Engineer: The target is an ANTAR domain-containing protein from Gammaproteobacteria, possibly just one domain of it: MTYRLVQNFSRRRALLISSDERTIATLGTTLGKLGLQVCQLPLENDRIRLPAEALDPKRDVLFLDGDLPFPLDEEYCARTLPPAPLIGLVGMEAPSRLKLLMQAGATSFIRKPVHGSSVFSALYLGINEYGKIQFLLQRSEQHERKRPQRRALIKAILEVMRIQAVDDEEAYQWLRRTSMQNRMNIEDFSQQLIEDPRLFLPEQLIRKTS

The starting binder is an antibody Fv: VH: QVQLQESGPGLVAPSQSLSITCTVSGFSLTEYNVNWVRQPPGKGLEWLGMISTTGITIYNSALKSRLSISKDNSKSQVFLKMNSLHTDDTARYYCARSHHGLFLYWGQGTTVTVSS VL: DIVLTQSPASLSASVGETVTITCRASGNIEKYLAWYQQKQGKSPQLLVYYAKYLADGVPSRFSGSGSGTQYSLKINSLQPDDFGSYYCQHNYAPPFTFGGGTKLEIK

The two are predicted to dock like this:
């Protein structure tokens, strides 16, 4: 499965996390023209209270002002990815502020004062880099999940070779045919088979005939 | 329908050879193993050997020197040959289709008597 | 070859009784143990496989158990149709072997 670039950002929700009124006004206008639904999040002591569960990475995009002290909960910072694409707003050109935005998981940034011309490219990069990382993490999880299934397949092949006196090619073909009869892929079938040998004799093959 | 049928000589003299044919229908010899099992009168079952889907043969170790199993996939036939017969080889001889070493389908068997 | 020692060799019982037949393997067969019933003049029929699972159509009064080298077949509440011969057979690896059999006769 190949990753597909997102080029249309209309109907997404942009969540603005800033106290800079000029920045909010410019972003709000520009994002609105791009078709995004713009929401400014209220701040309490320069912090937001937004549970990660309220965010949808396919619907939402966060704009985080890097000049805010401690704006996000530790819950957000402990994640491999933020709960939605995160775009940083940079007013101070200090390495410590850029580092904080990157540690929060920002995949793009916009320098303040915000110019409308920079907003689309920041969206394009921010959303698509987030999606690319998410895609790679999902592939990594699938790979680790399949490791035990490979061992089970090998064990099942060896068992069929032993009991049926056939070579590895024929043992594999037997497992493939039998798994199809049980409406399972061969890896899942092999895993269940080593735990429950009833599957060596599918129900239709165990039927008593006179 | 799965069927197996044994055909043999009935009566054979000691020291001669026994040949039995198992004719199968309703399945392919390339998909299922076939086994030979015998039963002397009033006695238990004795496994003689098998031929796998790919033609590998395995025999009862006590009888291996006297047994030969072969097949013809195109004729749907499996053959048992036993040399140097004794009177205690008198038995009913079965062929059976196995699935993972379990015998679900059996022929009716054919009786072979070894006598002068 | 793995030797299966089956006991008793014969058994007399009445309808309604419960009986147990045992099978001991000369080596660990990892529950690859089957039971067959053979009625007079007929071919054997599979009853139990993998030590404890009933073949399709086998009444629940039959049960198998065991592991390693020790296995048993239990028949609860014997019916007239249950009389005949019983054989254990291992399918751990060829060469396969049968137990010596148990004749179950009506008393």

How does it sit?

Analyst: All structures and binding outcomes here are computed, not measured. Numbering runs sequentially along each chain, with HC for the heavy chain and LC for the light.

In CDR-H3, HC H100 lies against target E159, V160, I163 and F200 and hydrogen-bonds to Q164, while HC H99 and L102 meet target L201. HC N33 bonds to target Q164's backbone, and HC T54 rests on target E170. LC tyrosines cover target E159, R162, P197 and R198.

Engineer: LC F96, in CDR-L3, grazes target I163. Does F96W leave the target bound more firmly?

Analyst: No, far less firmly, by prediction. No reliable pose emerges, so contacts can't explain it. Tryptophan may be too bulky here.

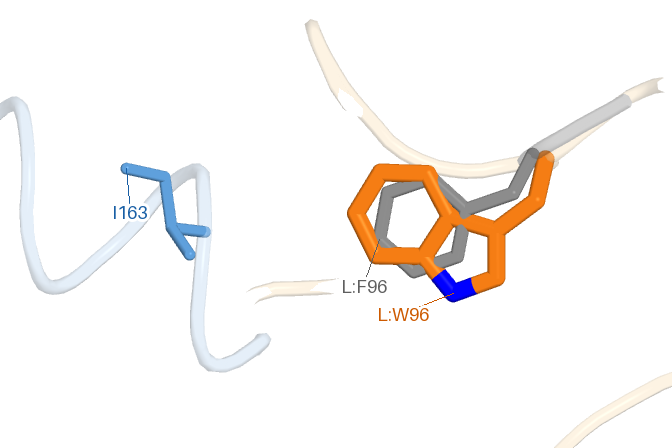
LC F96W beside target I163, with the old side chain gray, the new one orange and the target blue. Dashes in these pictures mark polar contacts in a single prediction; only those that persist from model to model count as bonds in the text.

Engineer: HC L102 rests on target L201, and LC D56, in CDR-L2, brushes target K208. Would HC L102Y with LC D56N be a step backward?

Analyst: Yes, predicted binding worsens sharply, and the binder's placement becomes uncertain. The larger ring or the lost charge could be responsible.

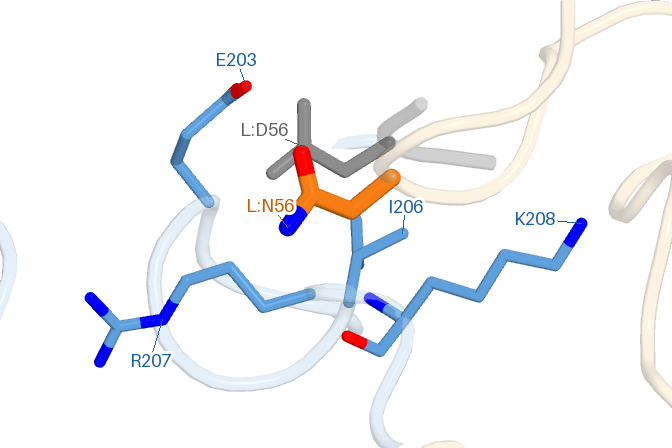
LC D56N, overlaid on the parent's pose, with target E203, I206, R207 and K208.

Engineer: Is HC H100F, replacing the histidine by target I163 and Q164, harmful or helpful?

Analyst: Helpful, the predictions say, and it enters the parent sequence. The ring packs against target V160, I163, Q164, F200 and now W174, leaving E159, while its backbone bonds to Q164. HC N33 gains a bond to target Q164, and HC S52 settles against target A165. This largely hydrophobic pocket probably suits phenylalanine better than polar histidine.

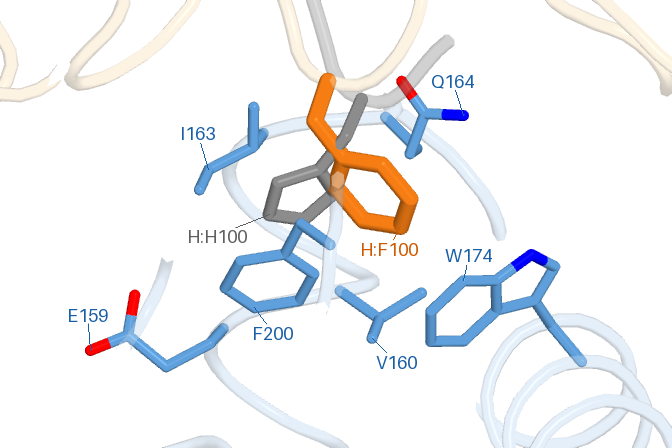
HC H100F among target E159, V160, I163, Q164, W174 and F200.

Engineer: LC K31, in CDR-L1, makes no lasting target contact. In which direction does K31Y push binding?

Analyst: Nowhere much; predicted binding stays put, and so does the parent sequence. Tyrosine finds no steady partner either, which probably explains the indifference.

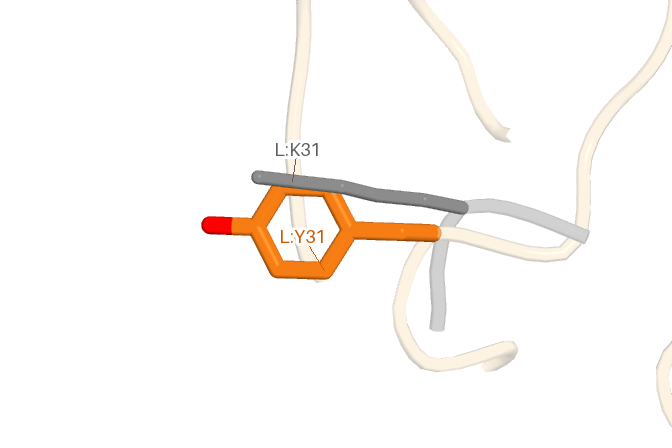
LC K31Y, with no target residue near enough to draw.

Engineer: LC F96 still only skims target I163. With HC F100 present, does LC F96W give a firmer hold?

Analyst: No, the modelled hold is weaker. Tryptophan does pack against target I163, but HC S52 and I56 lose target A165, including the serine's backbone-directed hydrogen bond. The bigger ring may shift how the heavy chain sits.

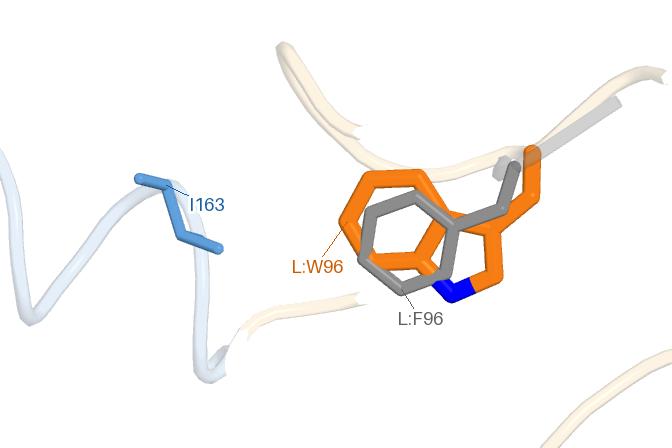
LC F96W next to target I163.

Engineer: Would shrinking that same side chain, with LC F96V, be a step backward?

Analyst: Yes, binding is expected to worsen. Valine falls away from the target, and the same contacts with target A165 vanish. Since both larger and smaller replacements do this, phenylalanine may be the right size to support the neighboring loops.

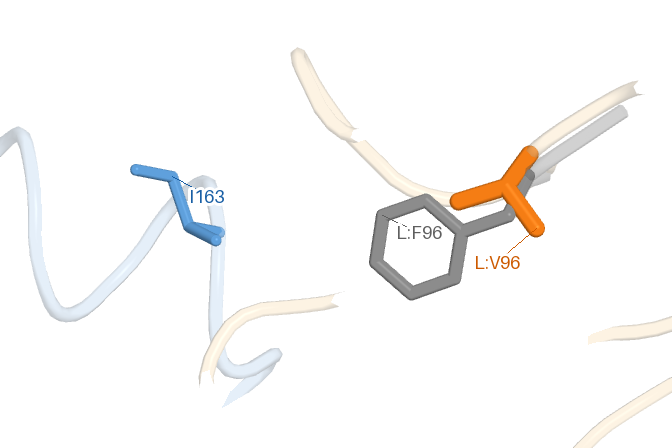
LC F96V and target I163.

Engineer: Back at the leucine on target L201, is HC L102I harmful or helpful?

Analyst: Neither, apparently, in the predictions, so leucine stays. Isoleucine keeps that contact, though HC H99 loses its own with target L201. A similarly sized aliphatic group seems to serve equally well.

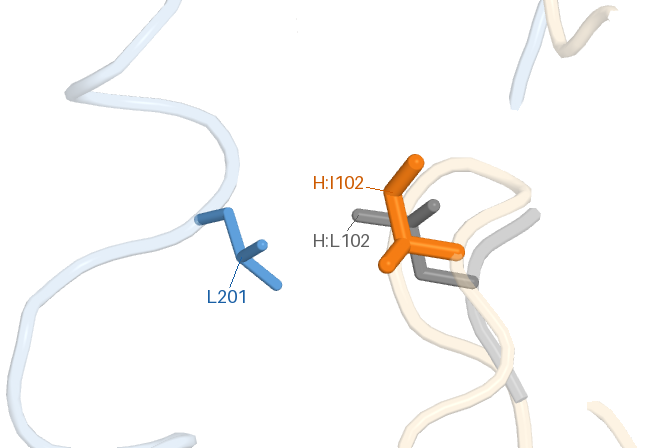
HC L102I beside target L201.

Engineer: In CDR-H2, HC T53 lightly touches target V166 and E170, and HC T54 leans on E170. Which way do T53N and T54H together push binding?

Analyst: Downward, as computed. HC N53 remains marginal, and HC H54 adds a hydrogen bond to target E170. However, HC N33 loses a bond to target Q164, and HC S52 loses target A165. The new bond may not repay that disruption.

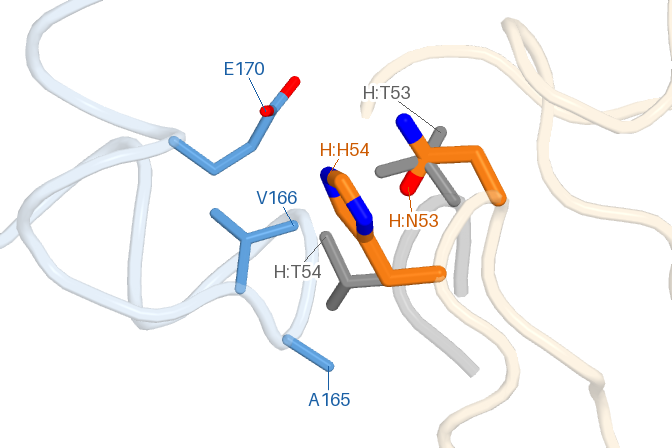
HC T53N and T54H near target A165, V166 and E170.

Engineer: LC Y32 bonds to target E159 and touches I163 and P197, while LC Y50 also lies on P197. Do Y32L and Y50V together hold the target more firmly?

Analyst: No, less firmly in the model. Both replacements touch target P197, but leucine cannot bond to E159 and no longer reaches I163. LC P94 also loses target I163, and HC N33 a bond to target Q164. The tyrosines' reach and the LC Y32 hydroxyl plausibly matter, though their shares are unclear.

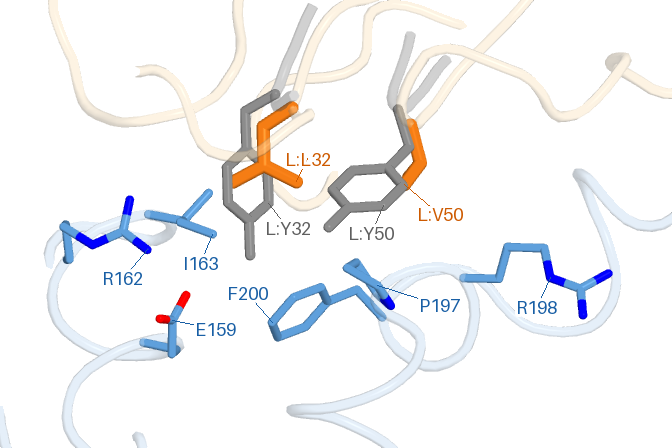
LC Y32L and Y50V with target E159, R162, I163, P197, R198 and F200.

Engineer: HC Y105, in CDR-H3, has no stable target contact, and LC P94, in CDR-L3, sits on target I163. Would HC Y105E with LC P94I set the binder back?

Analyst: Yes, a long way, by prediction. There is no trustworthy pose to interpret. Losing proline might reshape CDR-L3, but the new charge could also be at fault.

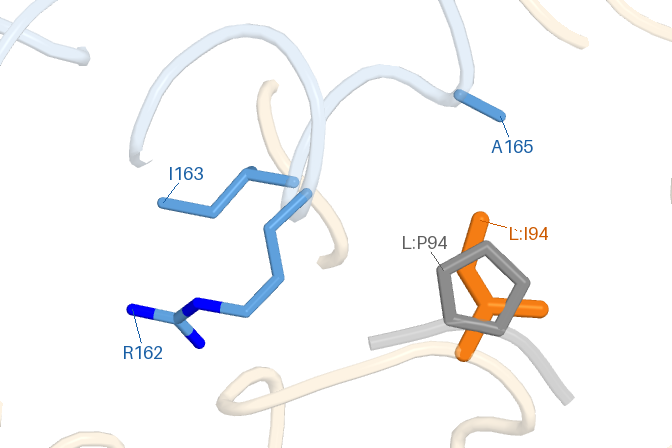
LC P94I near target R162, I163 and A165.

Engineer: HC I56, in CDR-H2, packs against target A165. HC H99 bonds to target F200's backbone and touches L201 and P202. Are I56T and H99D together harmful or helpful?

Analyst: Helpful, according to the model, and both join the parent sequence. Threonine only grazes target A165, and aspartate trades the histidine's contacts for target L205. LC Y50 gains target R198 and L201, while HC N33 loses a bond to target Q164. The light chain may be seating better, but the contacts don't clearly explain the gain, and neither mutation can claim it alone.

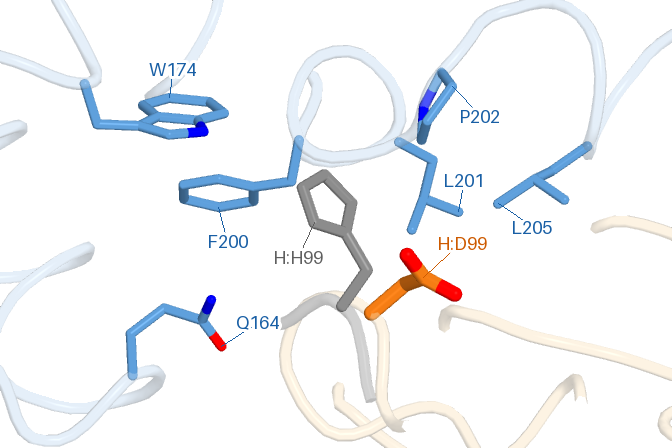
HC H99D with target Q164, W174, F200, L201, P202 and L205.

Engineer: HC F100 fills the pocket by target W174, and LC Y53, in CDR-L2, lies along target R198. Where do HC F100Y and LC Y53I send binding?

Analyst: Downward, the predictions indicate. HC Y100 keeps the pocket contacts and adds a bond to target E159, and LC I53 still meets target R198. LC E30 moves away from the like-charged target E159, but LC Y50 loses target R198 and L201. Burying a hydroxyl may be costly, or the arginine may prefer an aromatic neighbor.

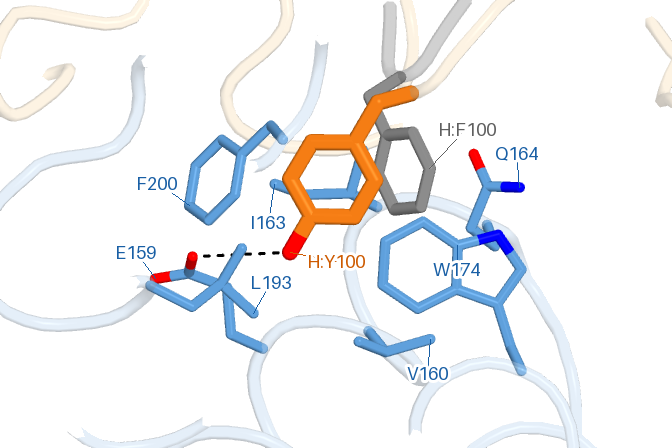
HC F100Y among target E159, V160, I163, Q164, W174, L193 and F200.

Engineer: HC L104, in CDR-H3, touches target L205. LC Y92, in CDR-L3, packs against target R162 and bonds to it through its own backbone. Do HC L104F and LC Y92D tighten the grip?

Analyst: No, the predicted grip is far weaker, with no dependable pose. Aspartate might seem a natural partner for arginine, but it removes a broad packing surface. Crowding by phenylalanine is also possible.

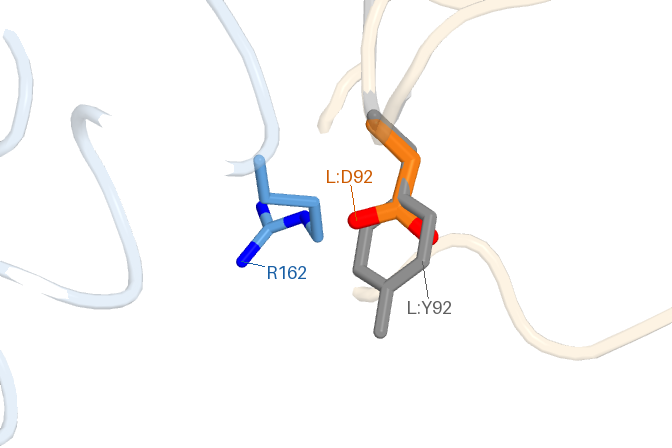
LC Y92D, overlaid on the parent's pose, with target R162.

Engineer: HC G101, in CDR-H3, skims target I163 and Q164, while LC Y50 covers target P197, R198 and L201. Would HC G101I with LC Y50I be a step backward?

Analyst: Yes, computed binding worsens. HC I101 reaches target P197, F200 and L201, while LC I50 keeps only P197 and R198. HC F100 loses its backbone bond to target Q164, and LC P94 leaves target I163. A side chain in place of glycine may distort the loop, though the lost tyrosine could matter too.

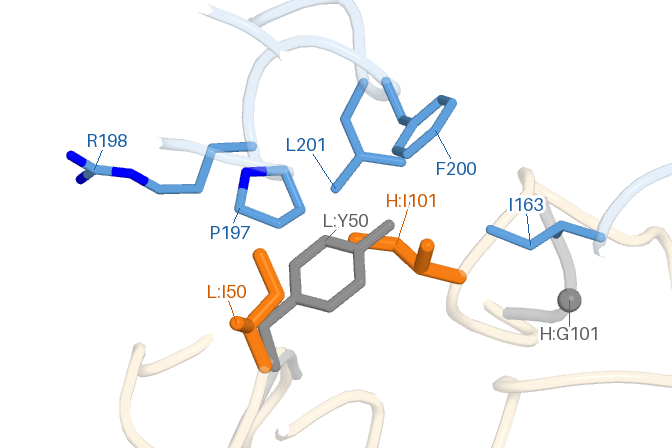
HC G101I and LC Y50I with target I163, P197, R198, F200 and L201.

Engineer: HC D99 rests on target L205, and LC Y53 on target R198. Are HC D99W and LC Y53S together harmful or helpful?

Analyst: Harmful, going by the predictions. Tryptophan packs against target W174, L201 and P202 and bonds to F200's backbone, while serine bonds to target R198. LC Y50 loses target L201. As with histidine, a ring at HC 99 may hinder the light chain's approach, or serine may offer too little surface.

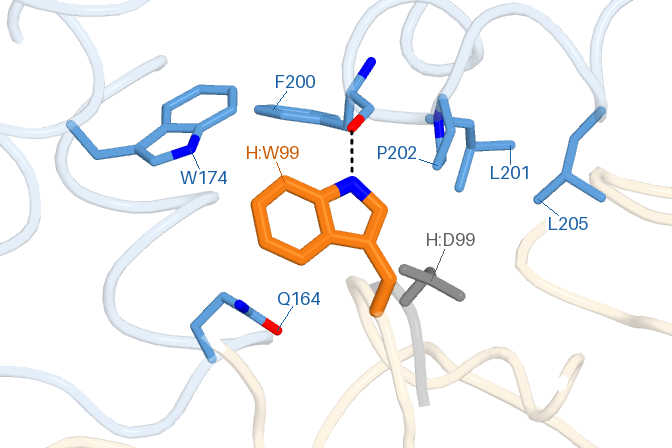
HC D99W with target Q164, W174, F200, L201, P202 and L205.

Engineer: HC S52, in CDR-H2, touches target A165 and bonds to its backbone. LC N91, in CDR-L3, brushes target I163. In which direction do HC S52N and LC N91T push binding?

Analyst: Upward, as modelled, and both are kept. Asparagine bonds to the backbones of target Q164 and A165, while threonine stays marginal. HC N33 switches from target Q164's backbone to its side chain, and HC F100 loses its backbone bond there. The longer amide may fit this exposed backbone better, although threonine could contribute indirectly.

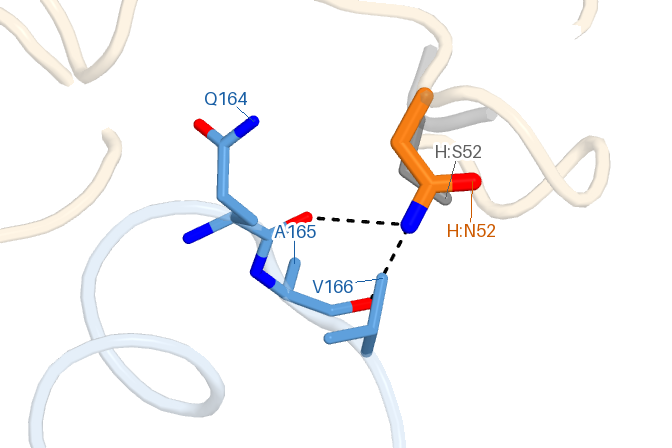
HC S52N with target Q164, A165 and V166.

Engineer: Which design comes out best overall?

Analyst: The one carrying HC S52N, I56T, H99D and H100F with LC N91T. It is predicted to bind far better than the start, with moderate confidence in the interface: VH: QVQLQESGPGLVAPSQSLSITCTVSGFSLTEYNVNWVRQPPGKGLEWLGMINTTGTTIYNSALKSRLSISKDNSKSQVFLKMNSLHTDDTARYYCARSDFGLFLYWGQGTTVTVSS VL: DIVLTQSPASLSASVGETVTITCRASGNIEKYLAWYQQKQGKSPQLLVYYAKYLADGVPSRFSGSGSGTQYSLKINSLQPDDFGSYYCQHTYAPPFTFGGGTKLEIK

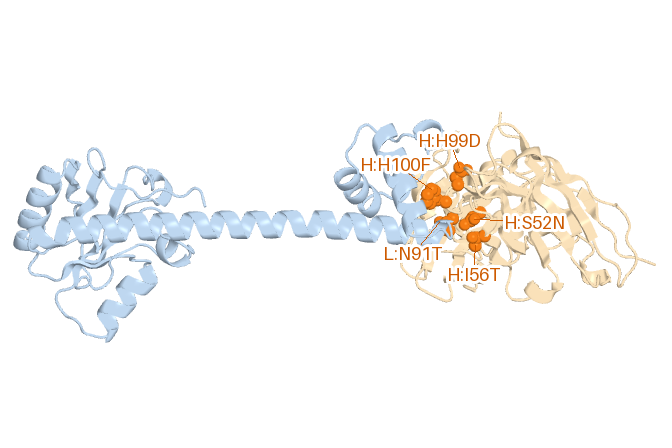
The whole final complex, with the target pale blue, the binder pale orange and the side chains that differ from the start as orange spheres.

Engineer: What does this target want from a binder?

Analyst: The predictions favor phenylalanine at HC 100, in the pocket formed by target V160, I163, W174 and F200, the only gain traced to a single mutation. Beside it, they favor asparagines at HC 33 and 52 bonding to target Q164 and A165. Target L201 suits leucine or isoleucine at HC 102, and target L205 is covered by HC D99, L104 and Y105.

They also favor keeping LC Y32 on target E159, LC Y92 on R162, and LC Y49, Y50 and Y53 around P197, R198 and L201, with LC P94 and F96 by I163. Much of this rests on paired mutations, so individual roles remain uncertain.

They argue against resizing LC F96 and, more tentatively, against replacing those tyrosines or adding bulk at HC 99 and 101. Above all, avoid chasing a new contact at the neighbors' expense, since several variants gain one and still lose predicted binding.